Client: Which surface does this nanobody cover on its target, D-ribose pyranase from Oscillospiraceae?

Target: MLETGLINRPMSDLLVSLGHTDCIAIADAGLPLPVGVPVVDVSLKVNMPTMTDVLEEVLQYFLCERYLLAAELERANPSIYRQTTDLLQKSLGAPEREIINHEDLKRKLSSCKGIIRTGDFHAYSNVLLYAGSSSRFTRECT

Starting nanobody: QVQLQESGGGLVQPGGSLRLSCAASGTGYMMIAMGWYRQAPGKERELVASIGNLGKIKYAESVEGRFTISRDNVKNTLYLQMNSLKPEDTAMYYCRDLLRGSWGQGTQVTVSS

Consultant: With each chain numbered sequentially, it covers target residues E56 to L63, the neighbouring K90 to L92, and stretches near both termini. All structures and binding effects here are computed, not measured.

Client: Would the nanobody mutation N53G be expected to raise or lower binding?

Consultant: It is predicted to raise it by a lot. In CDR2, N53 rests against target L59, Q60 and L92 and hydrogen-bonds to the target backbone. Glycine gives up those side-chain contacts, keeps a backbone bond with Q60 and adds one with L92, while binder I32 gains target F62 and L92. The loop probably settles closer. This becomes the parent sequence, on which the next step builds.

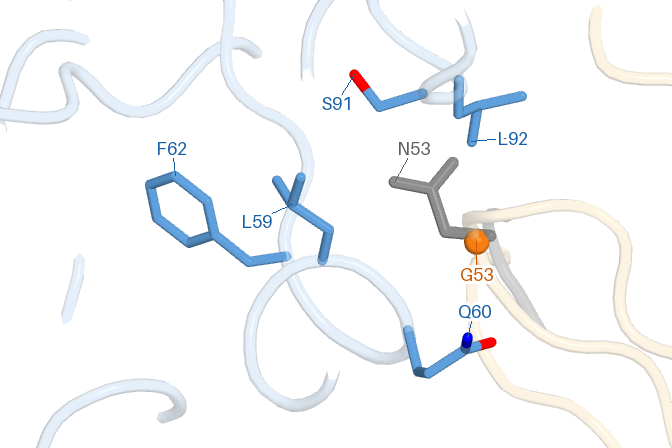
N53G near target L59, Q60 and L92, with the old side chain gray, the new orange and target residues blue. Each close-up shows one of several predicted models, with close polar atoms joined by dashes; only those that persist from model to model count as bonds in the text.

Client: What is the impact of L54N?

Consultant: Predicted binding strength falls sharply. In CDR2, L54 lies against target E56, L59, Q60, K90 and S91, whereas asparagine retains only Q60. Leucine probably suits the carbon-rich parts of those side chains better than a polar amide does, and the parent keeps L54.

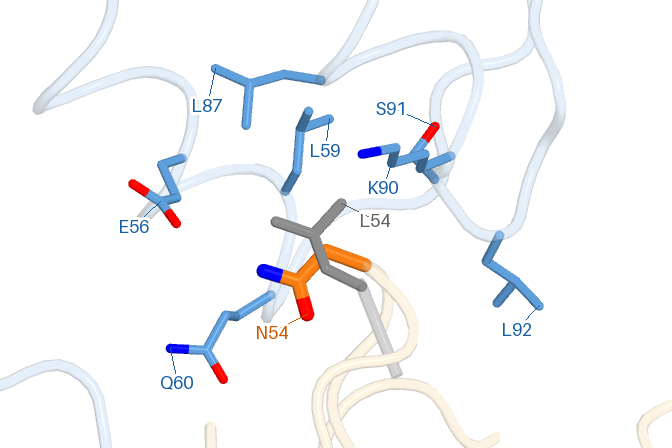
L54N among target E56, L59, Q60, K90 and S91.

Client: Does L98M bring stronger predicted binding than the parent sequence?

Consultant: No, modelled binding is about the same. This CDR3 leucine touches target L2. Methionine also reaches E3 and G5, to no evident benefit, and is not kept.

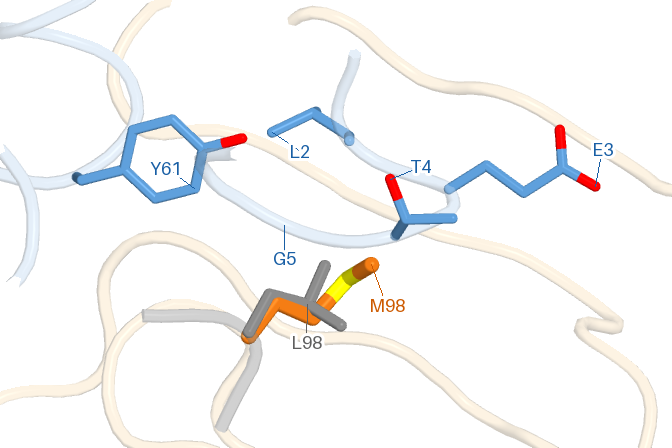
L98M beside target L2, E3 and G5.

Client: Should G53A with L54Y be avoided?

Consultant: Yes, predicted binding drops steeply. The parent's backbone bonds at 53 and leucine packing at 54 give way to a complex that cannot be reliably placed. Both residues grow, so crowding is plausible, but either could be responsible.

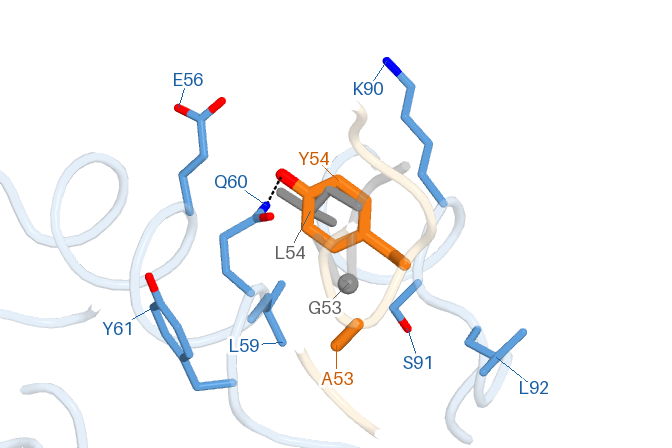
G53A and L54Y near target E56, L59, Q60 and L92.

Client: Would L99Y be expected to raise or lower binding?

Consultant: Lower it greatly, by prediction. L99 in CDR3 sits in a mostly hydrophobic patch formed by target L6, S12, L15, V16 and Y61. Tyrosine yields no dependable binding geometry, perhaps because its ring is too large for the patch.

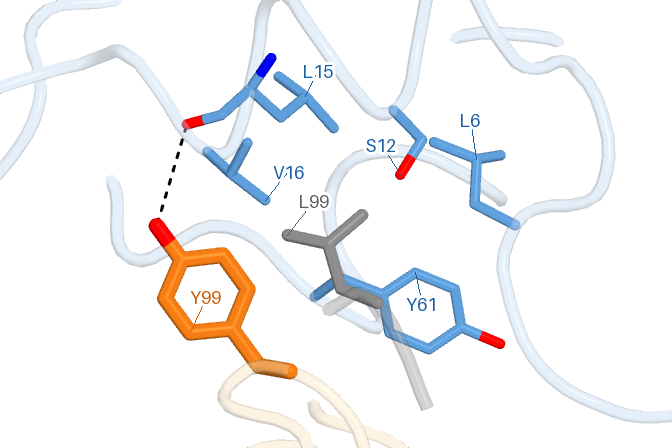
L99Y with target L6, S12, L15, V16 and Y61.

Client: How does G53Y affect modelled binding strength?

Consultant: Computed binding weakens greatly. Glycine's backbone bonds to target Q60 and L92, while the tyrosine variant's placement is uncertain. A ring probably obstructs that close approach.

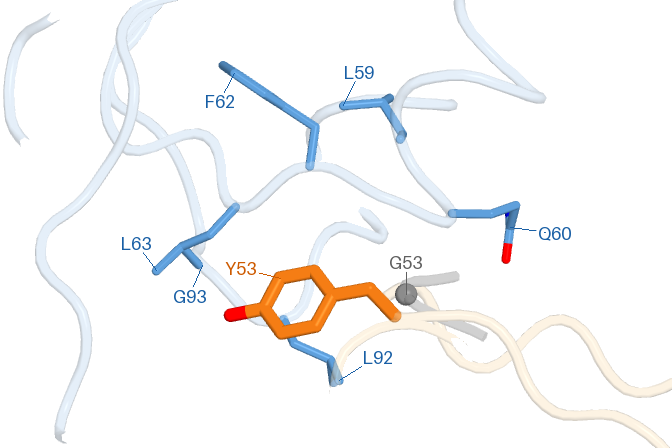
G53Y near target L59, Q60, F62 and L92.

Client: Does G53L strengthen computed binding?

Consultant: No, it is predicted to be far weaker. No trustworthy arrangement replaces glycine's backbone pairing. Although the nearby target residues include leucines, space seems to matter more here than hydrophobicity.

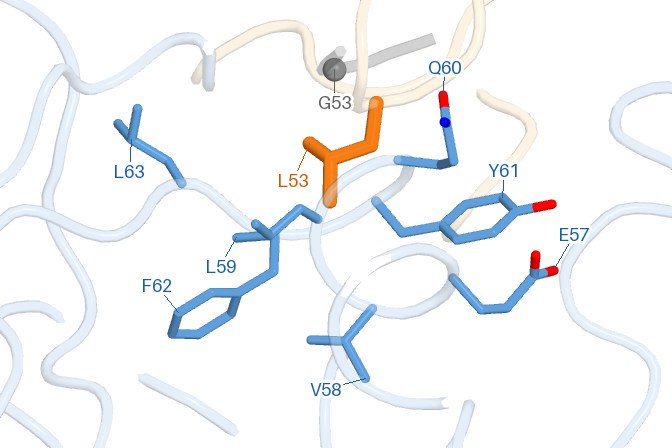
G53L laid onto the parent's pose, near target L59, Q60 and F62.

Client: Should G53S with L98E be avoided?

Consultant: Yes, expected binding falls a long way. Serine keeps both backbone bonds and adds a hydrogen bond to target L59's backbone, but binder I32 loses target L92. At 98, glutamate trades packing on target L2 for a hydrogen bond to T4. Lost packing or a partly buried charge could be the cost; this step cannot separate the mutations.

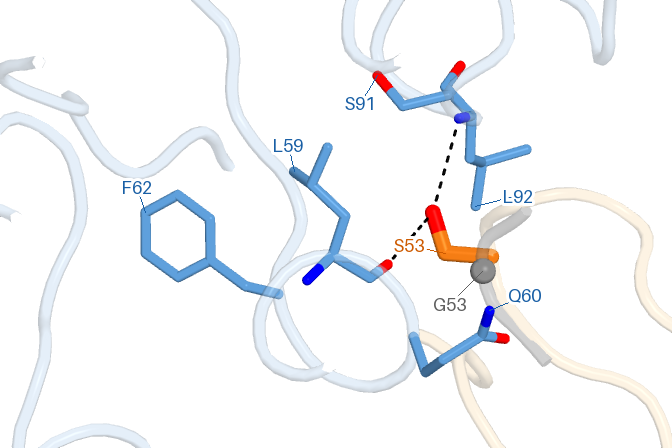
G53S beside target L59, Q60 and L92.

Client: Would G52I with L98I be predicted to raise or lower binding?

Consultant: They are expected to lower it, and severely. In the parent, G52 in CDR2 only grazes target L2 and Q60, and L98 leans on L2. The variant has no reliable bound model, so contacts cannot say which branched side chain is at fault.

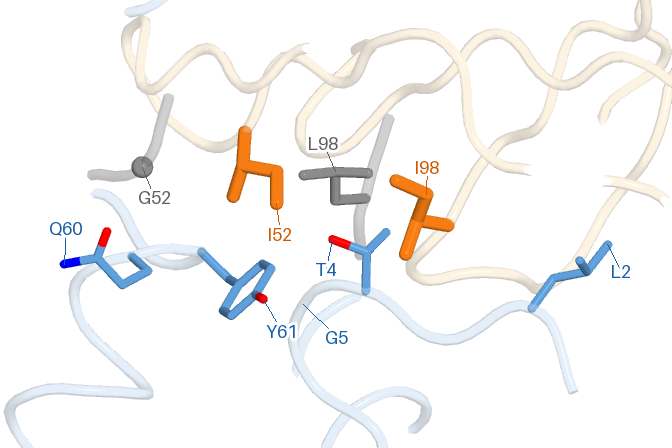
G52I and L98I near target L2, Q60 and Y61.

Client: What does T27D do to computed binding strength?

Consultant: It is essentially unaffected in the prediction. Neither residue makes lasting target contact from this CDR1 position, so the charge probably has little to act on. The parent still carries only N53G.

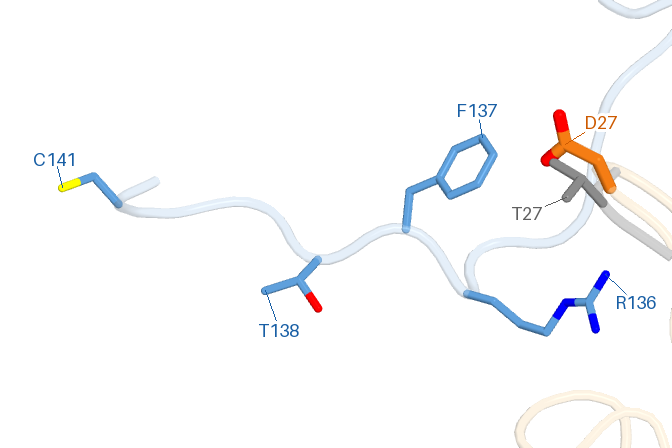
T27D with target R136 and F137.

Client: Does M31I with G52K bring stronger modelled binding?

Consultant: Yes, stronger binding is predicted. Position 31 in CDR1 only brushes target L92 either way. K52 now lies along target Q60 and Y61 and hydrogen-bonds to Y61, as suits a flexible carbon chain with a polar tip. Binder Y29 gains a backbone bond to target S134, though G53 loses its bond with target L92. Lysine looks the likelier contributor, but neither mutation is tested alone. Both join the parent sequence.

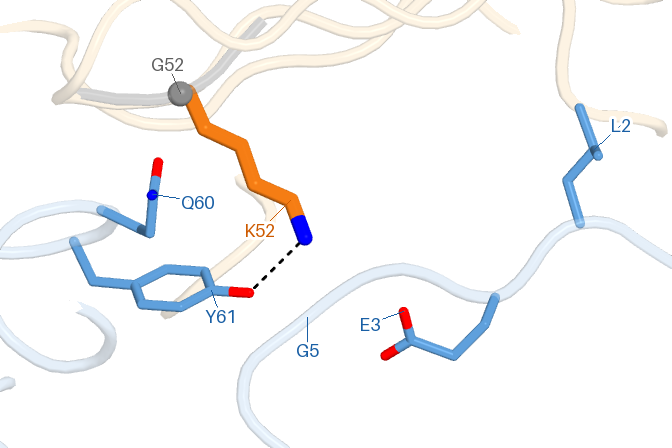
G52K beside target Q60 and Y61.

Client: Should M30Q be avoided?

Consultant: No, it boosts modelled binding and is carried forward. In CDR1, glutamine keeps methionine's contacts with target L63, S134 and F137 while letting go of L92. Binder G28 now pairs with the backbone of S134, replacing the bond from Y29. A neutral polar side chain may let this loop sit more favourably.

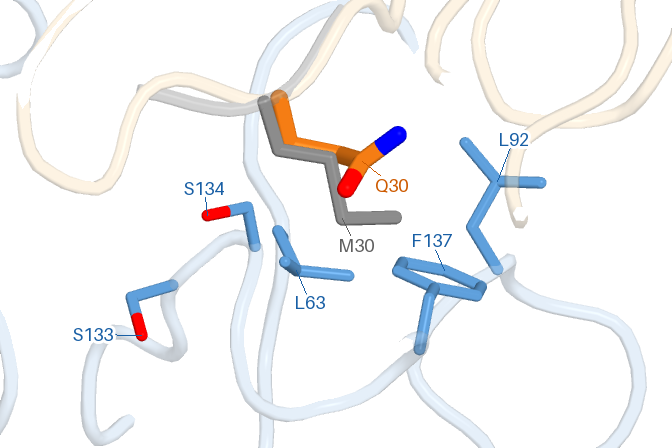
M30Q among target L63, L92, S134 and F137.

Client: Relative to that parent, would Q30E be expected to raise or lower binding?

Consultant: It is predicted to lower it. Glutamate keeps target L63 and S134, adds S133 and bonds to the S134 backbone, but loses F137. Binder G28's bond to S134 also goes. The two side chains are similar in shape, so charge is the probable cause.

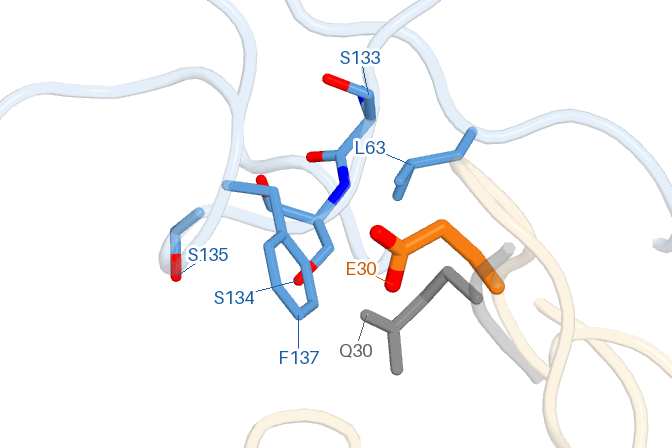
Q30E near target L63, S133, S134 and F137.

Client: What is the impact of Y29W with K56Q?

Consultant: Predicted binding strength decreases. Y29 in CDR1 skims target S134, whereas tryptophan reaches L18, G19 and F62 and bonds to L18's backbone. Binder position 56 hardly meets target Q60 either way. Binder Q30 and N73 both lose target F137, which may outweigh the gains, but neither mutation can be singled out.

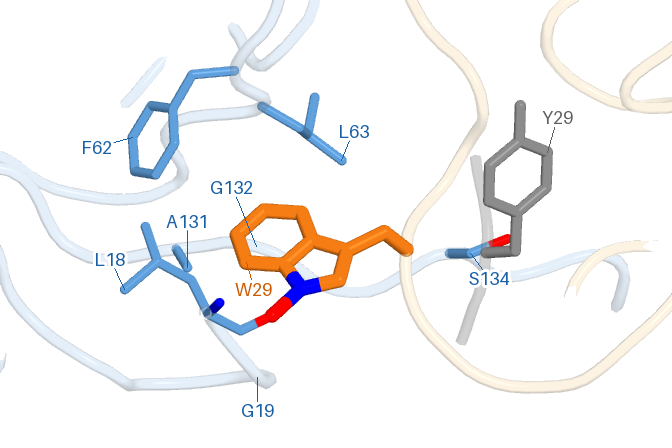
Y29W with target L18, G19, F62 and S134.

Client: Does Y59D in the binder strengthen predicted binding?

Consultant: No, computed binding weakens. Neither residue holds a target contact from this CDR2 position. Binder G28 loses its bond with target S134, but the local contacts do not explain the result.

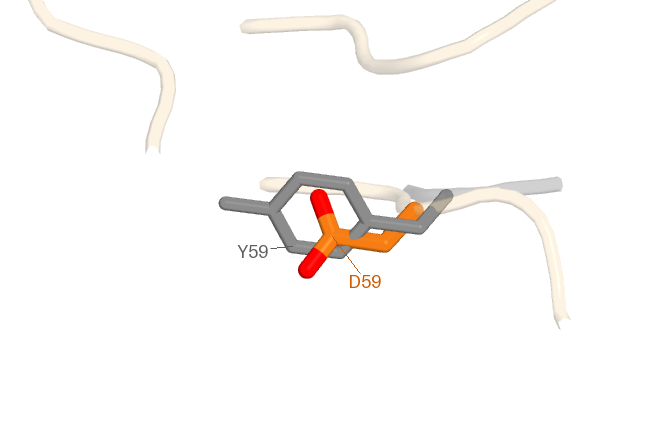
Y59D, with no target residue close enough to draw.

Client: Should Y29S be avoided?

Consultant: Yes, binding is expected to drop. Serine, like tyrosine, only skims target S134. Binder Q30 gains a bond to target G132's backbone, but G28's bond disappears, and Q30 and N73 lose target F137. Tyrosine may help by holding CDR1 in shape.

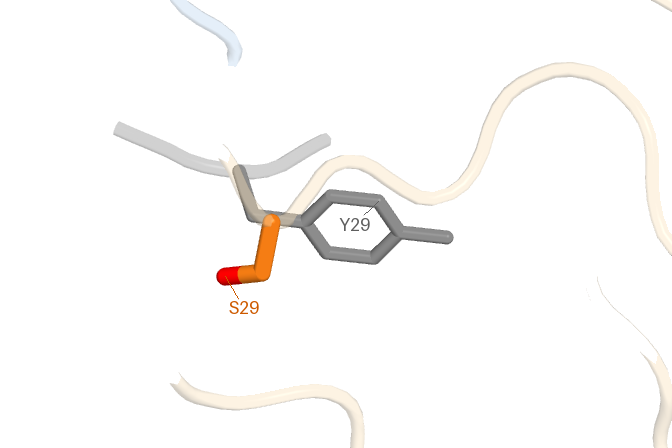
Y29S, with no target residue near enough to show.

Client: Which design comes out best overall?

Consultant: The one carrying Q30, I31, K52 and G53, which is predicted to bind far better than the start, with a confidently modelled interface.

Its sequence: QVQLQESGGGLVQPGGSLRLSCAASGTGYQIIAMGWYRQAPGKERELVASIKGLGKIKYAESVEGRFTISRDNVKNTLYLQMNSLKPEDTAMYYCRDLLRGSWGQGTQVTVSS

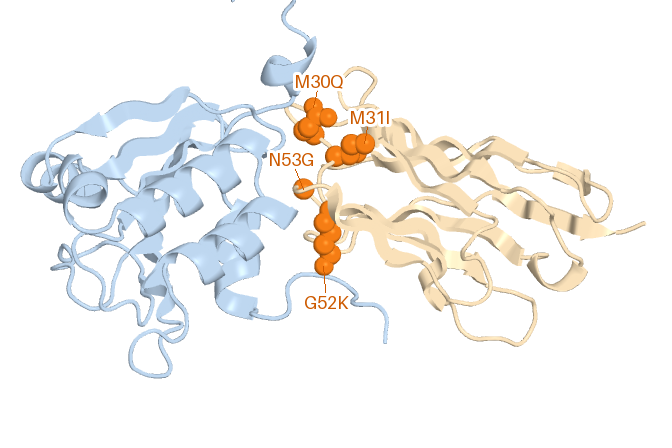
The final complex, target pale blue and binder pale orange, with side chains that differ from the start as orange spheres.

Client: So what does this target want from a binder?

Consultant: The predictions favour a close fit around target Q60 and Y61. On the binder, that means glycine at 53 for backbone pairing, leucine at 54 for packing, and lysine at 52, introduced alongside I31, reaching Y61. Binder I32 and A33 add nonpolar contact there, and L99 fills the patch around target L15 and V16. In CDR1, they favour neutral glutamine at 30 and tyrosine at 29, with the loop bonded to target S134 and touching F137.

They disfavour side chains at binder position 53, asparagine at 54, tyrosine at 99, and negative charge at 30 or 59. Extra contacts alone do not assure better predicted binding, especially when existing packing is lost.